# Mutations in a minibinder against an Asgard SCP2 domain-containing protein

The binder covered a mostly helical surface of an SCP2 domain-containing protein from the Asgard group. There, phenylalanine, leucine and methionine side chains lay beside polar residues, including several glutamates.

Target sequence: MKQLMIGLQRRNELMSQLQEFFKFLMTQANSKDDLKKALADWVGPYHGKILQVHTEEGDQYMVVRKDKITLHDGVYPSPDVIFKAKAEVLLGIFTGEVPFKNTMKDGSLQVIGNANEADPLANLILQVMMGAM

Starting design, an 83-residue minibinder: MGKMNPEEVEKKIEEAIELAKKDPKEAYALIIKIYEDYKKQIEESGKSTGRSNFLLRYAKFFIRKAKEMAEEEEARKARGEPN

The predicted pose of the binder on its target:
């Protein structure tokens, strides 16, 4: 019983760290005018773009519109780009601990869909993390 | 530094980030102190959460960025350029 409860608590805490990052990303991007402009530039002529994320913790997708980001559980039918990686790899990329290019090269991150969107999206996320410093 | 809740830690990090725009060397030292104090607090409590782990990562990110900004400021001074 104790070891099962400890295991469940640890899983919740790990999912909570990635979830906390996504919530932070939404909060920063949704509250700052210069980051909204960066969102609009990435979205371009579309109403919105979908980033699908697949990790060992489950599936989530972000709906990136010109003026806001929203986060959803599950799988979007036709996402614009899919990131498939372990949660720790994604956290390392998004916090600048691991170079994005290295993770694609060694296969720890799989990018599926429009490859031309992956580099600009990674730069957008790092820009949000810097808080427009 | 006393015992901090996550909201206080986040606020202190944001204040240090703002300081980095004017004095990245001082911001670097401040962010390191916030990180080390909070990390020690979590280790002593024996209780970490997704929020506390994310905030430690957030602080580490800005330690690296403040260091880069301080190094760039020193390089500009060595070239005789204004801040």
């Amino acid at each position: 019983m104790k070891q099962l409860m400890i295991g469940l608590q640890r899983r919740n805490e790990l999912m909570s760290q990635l979830q906390e990052f996504f919530k932070f990303l939404m909060t920063q991007a949704n509250s700052k005018d210069d980051l909204k402009k960066a969102l609009a530039d990435w979205v371009g002529p579309y109403h919105g773009k979908i980033l699908q994320v697949h990790t060992e913790e489950g599936d989530q997708y972000m709906v990136v519109r010109k003026d806001k980001i929203t986060l959803h559980d599950g799988v979007y039918p036709s996402p614009d780009v899919i990131f498939k990686a372990k949660a720790e790899v994604l956290l390392g990329i998004f916090t600048g601990e691991v170079p994005f290019k290295n993770t694609m090269k060694d296969g720890s991150l799989q990018v599926i869909g429009n490859a031309n969107e992956a580099d600009p999206l990674a730069n957008l996320i790092l820009q949000v993390m810097m808080g427009a410093m | 530094m006393g015992k901090m809740n996550p909201e206080e830690v986040e606020k202190k990090i944001e204040e240090a980030i703002e300081l980095a725009k004017k004095d990245p060397k001082e911001a670097y030292a401040l962010i390191i102190k916030i990180y080390e104090d909070y990390k020690k607090q979590i280790e002593e409590s024996g209780k970490s959460t997704g929020r506390s782990n994310f905030l430690l990562r957030y602080a580490k990110f800005f330690i690296r960025k403040a260091k880069e900004m301080a190094e760039e400021e020193e390089a500009r001074k060595a070239r005789g350029e204004p801040n």

All structures and outcomes here came from prediction, and none was confirmed by experiment. Each trial mutated the parent, meaning the best design up to that point, and mutated positions always belong to the binder.

## Trial 1: T49Y/F54V/M69F

On binder helix 3, F54 rested against target E20, F21 and F24, and M69 against target M133. Loop residue T49 grazed target E13. The combination was computed to be unfavorable and was dropped. The variant could not be placed reliably, so the cause remained unclear.

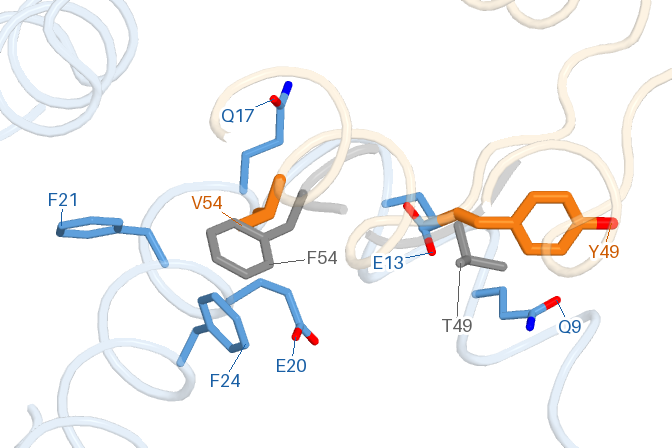
F54V and T49Y near target E13, E20, F21 and F24, with old side chains gray, new ones orange and target residues blue. Dashes in these pictures mark polar contacts in a single prediction; the text follows the consensus of the predictions, so the two can differ.

## Trial 2: F54Y

This mutation added a hydroxyl to the ring lying against target E20, F21 and F24. The modelled interface deteriorated sharply, and no dependable binding mode emerged. The site may lack room or a partner for the hydroxyl.

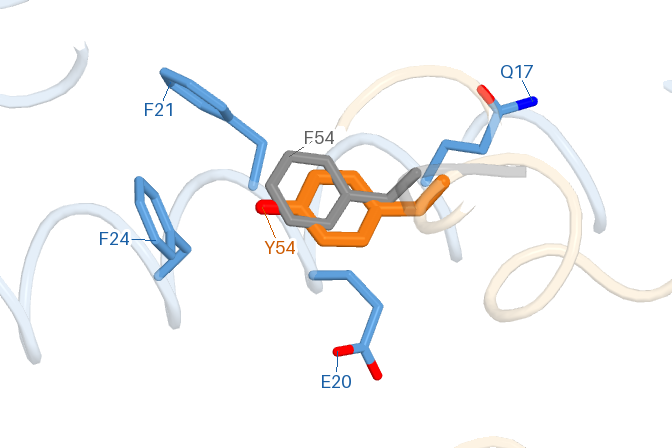
F54Y beside target Q17, E20, F21 and F24.

## Trial 3: F54E

The same ring gave way to a carboxylate. The variant was a far poorer predicted binder, with an uncertain position on the target. Glutamate probably sacrificed aromatic packing while bringing a like charge near target E20.

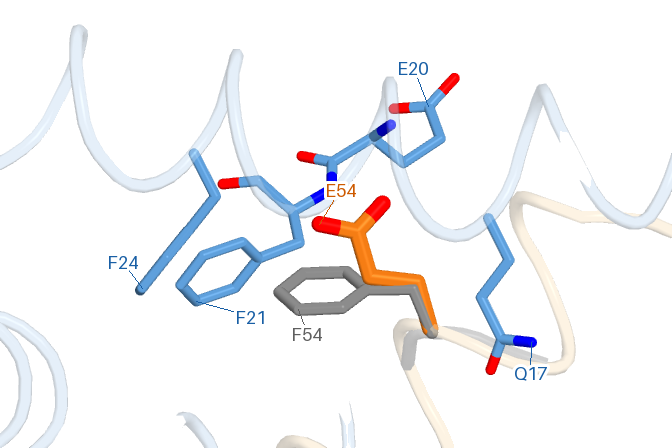
F54E, laid onto the parent's pose, with target Q17, E20, F21 and F24.

## Trial 4: R64T

Binder R64 hydrogen-bonded to the backbone of target T95 and leaned on E97. Threonine was expected to reduce affinity. It made no persistent contact, likely because it was too short to reach.

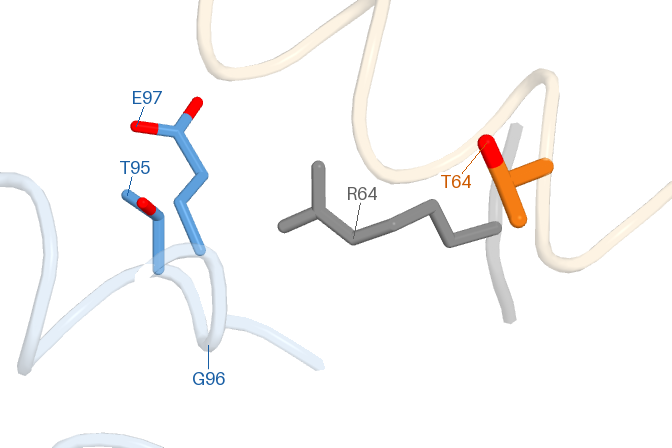
R64T near target T95, G96 and E97.

## Trial 5: R57N/F62W/R64M

Binder R57 formed salt bridges with target E88 and E97, hydrogen-bonded to Q17, and lay along L91 and T95. F62 touched target M133, while R64 engaged target T95 and E97. The variant came out far behind in the prediction, without a trustworthy pose. Removing both arginines from an acidic region was a plausible cause, though the bulkier tryptophan could have contributed.

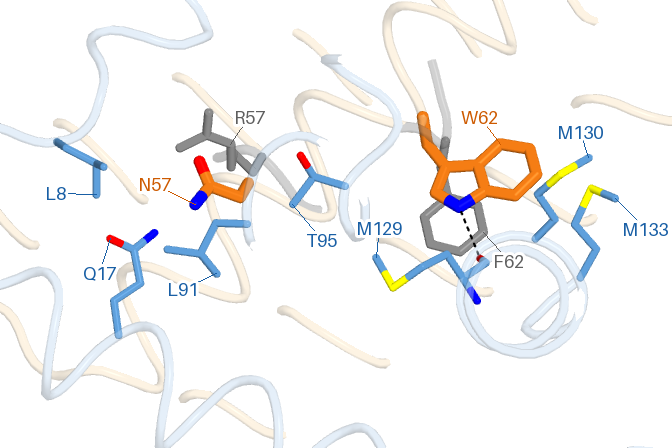
R57N and F62W with target Q17, L91, T95, M129 and M133.

## Trial 6: G50R

Binder G50, in helix 3, only brushed target E13, S16, Q17 and E20. Arginine was computed to be strongly unfavorable. The complex was poorly defined, perhaps because a large side chain could not fit where the chains approached.

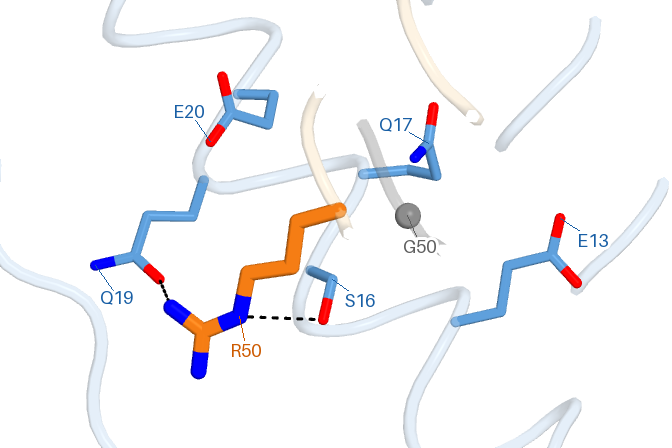
G50R facing target E13, S16, Q17 and E20.

## Trial 7: D23S/G50A/K60A

Binder D23 and K60 had no lasting target contacts, and G50 lay near target S16 and Q17. This was a poorer predicted binder, and its placement was doubtful. Even a methyl group might crowd position 50, but that mutation was not isolated.

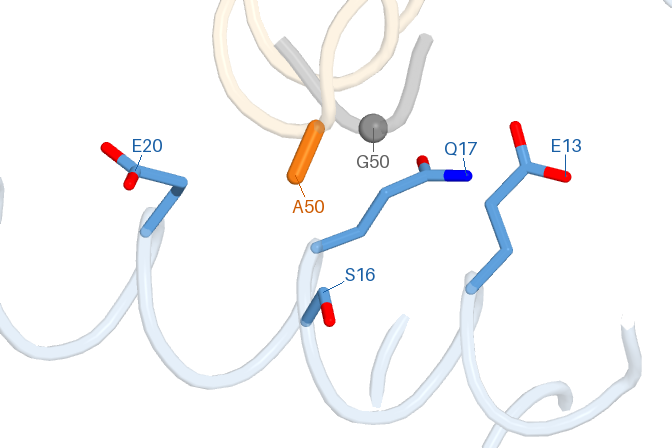
G50A near target E13, S16, Q17 and E20.

## Trial 8: T49R/K60N/F62S

In the parent, T49 skimmed target E13, K60 had no steady partner, and F62 rested on target M133. The modelled interface deteriorated. R49 and N60 gained no contacts, and S62 scarcely reached M133, suggesting a cost from lost nonpolar packing.

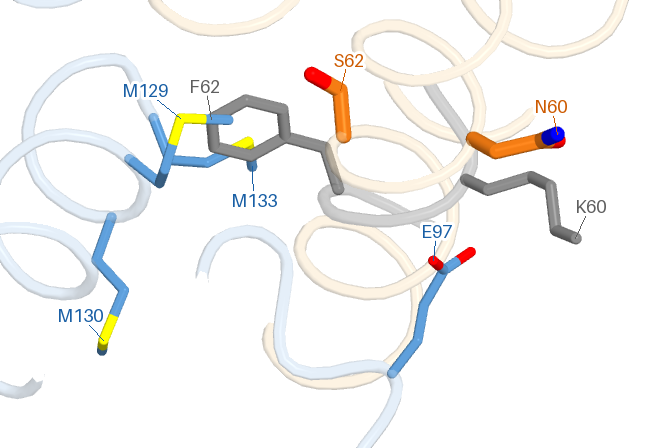
F62S and K60N with target E97, M129, M130 and M133.

## Trial 9: S48K/Y58M/R64Y

Binder Y58 lay against target F24 and M129, R64 bonded to the backbone of target T95, and loop residue S48 made no regular contact. These mutations were expected to reduce affinity greatly. No reliable pose was available to explain this, although trial 4 suggested that losing R64 played a part.

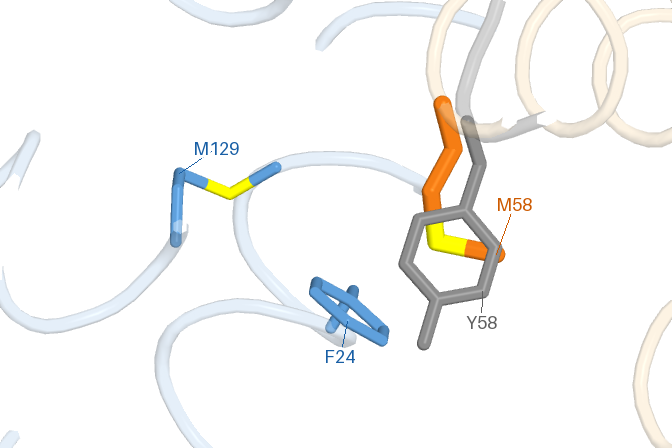
Y58M beside target F24 and M129.

## Trial 10: F54M

A flexible nonpolar chain replaced the ring contacting target E20, F21 and F24. The variant fell far behind in the prediction and could not be positioned with confidence. Hydrophobicity alone seemed insufficient here, and the starting design remained the parent.

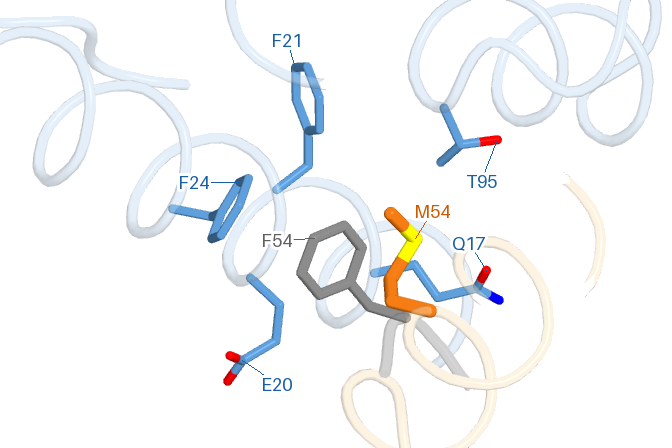
F54M among target Q17, E20, F21, F24 and T95.

## Trial 11: F61M

Binder F61, on helix 3, sat against target T95, M129 and M130. With methionine, the modelled interface improved greatly, and this design became the parent. M61 kept the same partners, while binder F54 gained contact with target M129 and binder M69 lost its contact with target M133. The slimmer, flexible side chain may have fitted better among the target methionines, letting the helix settle.

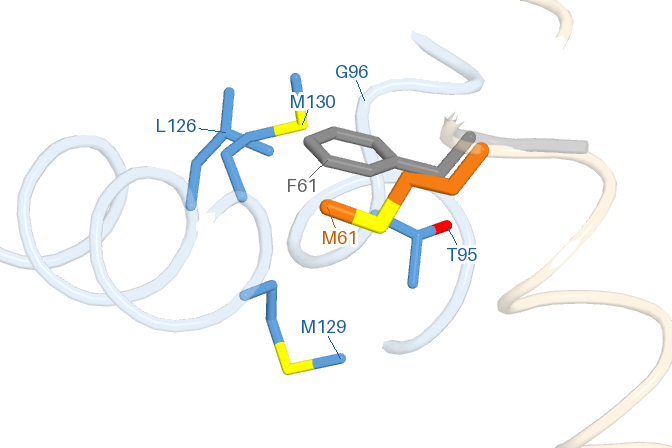
F61M with target T95, L126, M129 and M130.

## Trial 12: R51V

Binder R51 lay against target E20. Valine made a much poorer predicted binder, with no dependable pose. A long, positive side chain probably suited the glutamate, and valine is also less favorable in helices.

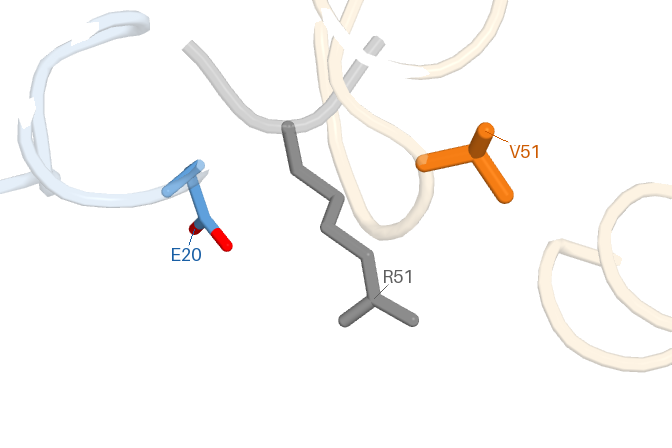
R51V, laid onto the parent's pose, beside target E20.

## Trial 13: G50Q/R57H/K65M

Binder G50 brushed target M15, S16, Q17 and E20, R57 bridged target E88 and E97, and K65 touched target M130. The set was computed to be highly unfavorable and left the binding mode unresolved. Crowding at position 50 and lost salt bridges were both possible reasons.

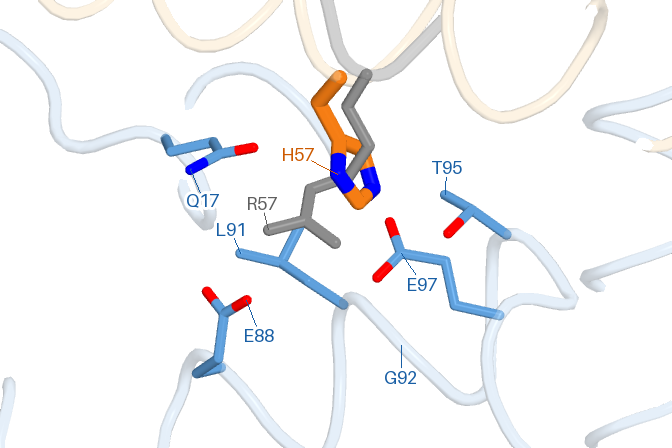
R57H, laid onto the parent's pose, with target Q17, E88, L91, T95 and E97.

## Trial 14: A75K

Binder A75 lay farther along helix 3, without a steady target contact. Predicted affinity was essentially unchanged, and the parent was kept. Lysine also found no partner, consistent with a position outside the interface.

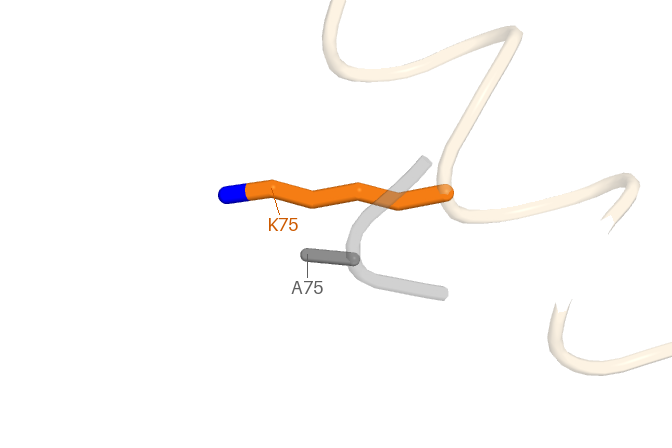
A75K, with the parent laid onto the new pose and no target residue close enough to draw.

## Trial 15: E10N/F54L/F62N

Binder F54 now contacted target E20, F21, F24 and M129. E10, on binder helix 1, grazed target F24, and F62 grazed target M129. The modelled interface deteriorated markedly. L54 retained E20, F21 and F24 but lost M129, N62 had no steady contact, and N10 still skimmed F24. Leucine may have filled the site less completely, though the other mutations could share the blame.

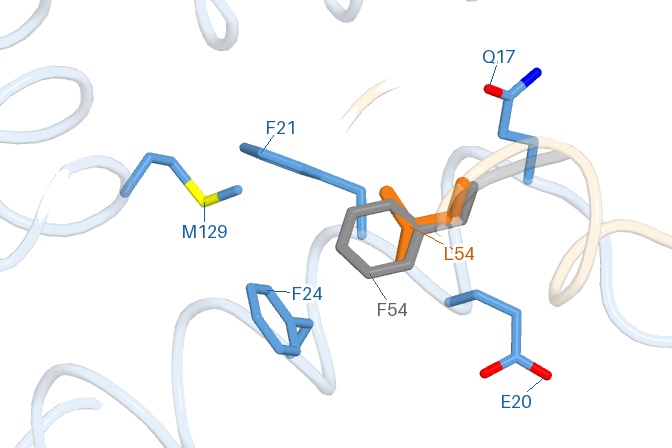
F54L with target Q17, E20, F21, F24 and M129.

## Trial 16: K3V/Y58R/E71K

Binder Y58 rested on target F24, whereas K3 in a loop and E71 in helix 3 had no steady partners. The variant came out ahead in the prediction, and all three mutations were carried forward. R58 still lay against F24, while V3 and K71 stayed off the interface. Binder F54 gained contact with target Q17, and binder K65 formed hydrogen bonds to the backbone of target M130 and M133.

Arginine may have preserved packing while adding a charge suited to this glutamate-bearing surface, but its contribution was not separated from the others.

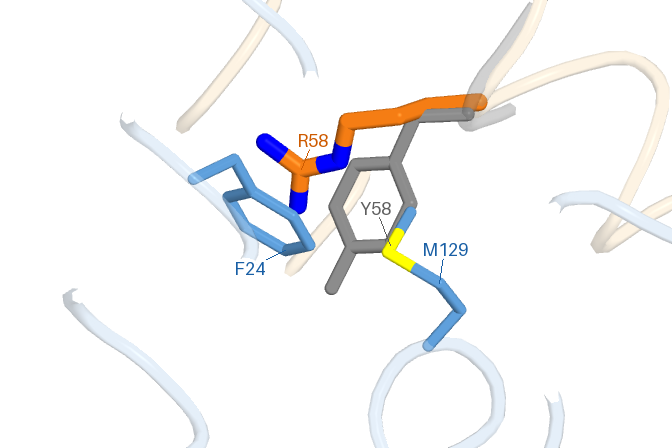
Y58R beside target F24 and M129.

## Trial 17: I17L/N53D/R57M

Binder I17, on helix 1, touched target M133, and N53 touched target Q17. R57 made polar links to target Q17, E88 and E97. The combination was expected to reduce affinity and was not kept.

L17 retained M133, and D53 added a backbone hydrogen bond to Q17. M57 still lay along target L91 and T95 but lacked the polar links. Binder F54 also lost target Q17, and M61 lost target M130. Nonpolar packing probably could not replace the arginine's charged end.

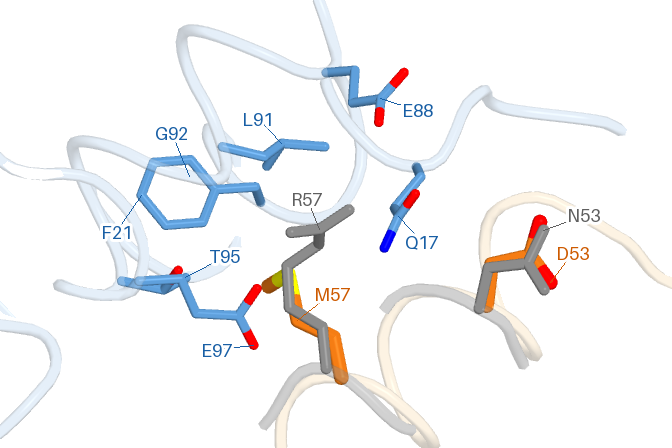
R57M and N53D with target Q17, E88, L91, T95 and E97.

## Final design: K3V/Y58R/F61M/E71K

The best design came from trial 16. It was a far better predicted binder than the start, with a confidently modelled interface.

Final sequence: MGVMNPEEVEKKIEEAIELAKKDPKEAYALIIKIYEDYKKQIEESGKSTGRSNFLLRRAKMFIRKAKEMAKEEEARKARGEPN

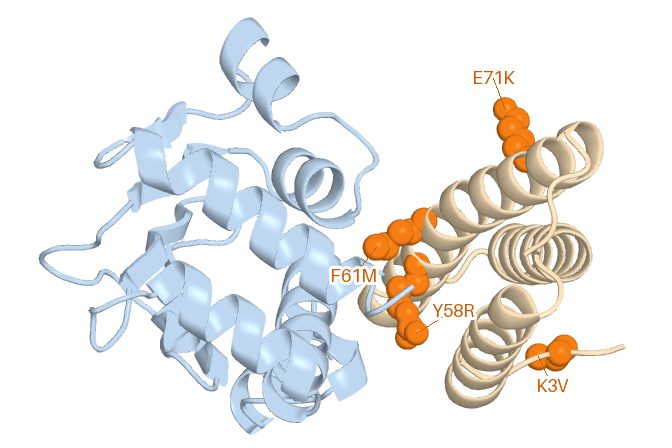
The final complex, with the target pale blue, the binder pale orange and the side chains of K3V/Y58R/F61M/E71K as orange spheres.

## What the target wanted from a binder

The predictions favored an interface carried by binder helix 3, with phenylalanine at 54 against target F21 and F24, and methionine at 61 against target T95, M129 and M130. Shape appeared to matter as much as hydrophobicity, since the same phenylalanine-to-methionine swap helped greatly at 61 and hurt greatly at 54.

Around this center, they favored long, positive side chains: R51 by target E20, R57 bridging target E88 and E97, and R64 reaching the backbone of target T95. R58 on target F24 and K65 at the target's C-terminal end fitted this pattern, although positions 57, 58 and 65 were never mutated alone.

The predictions argued against replacing F54, putting short side chains at 51 or 64, or removing the charge at 57. They also disfavored arginine, and possibly anything larger than glycine, at position 50.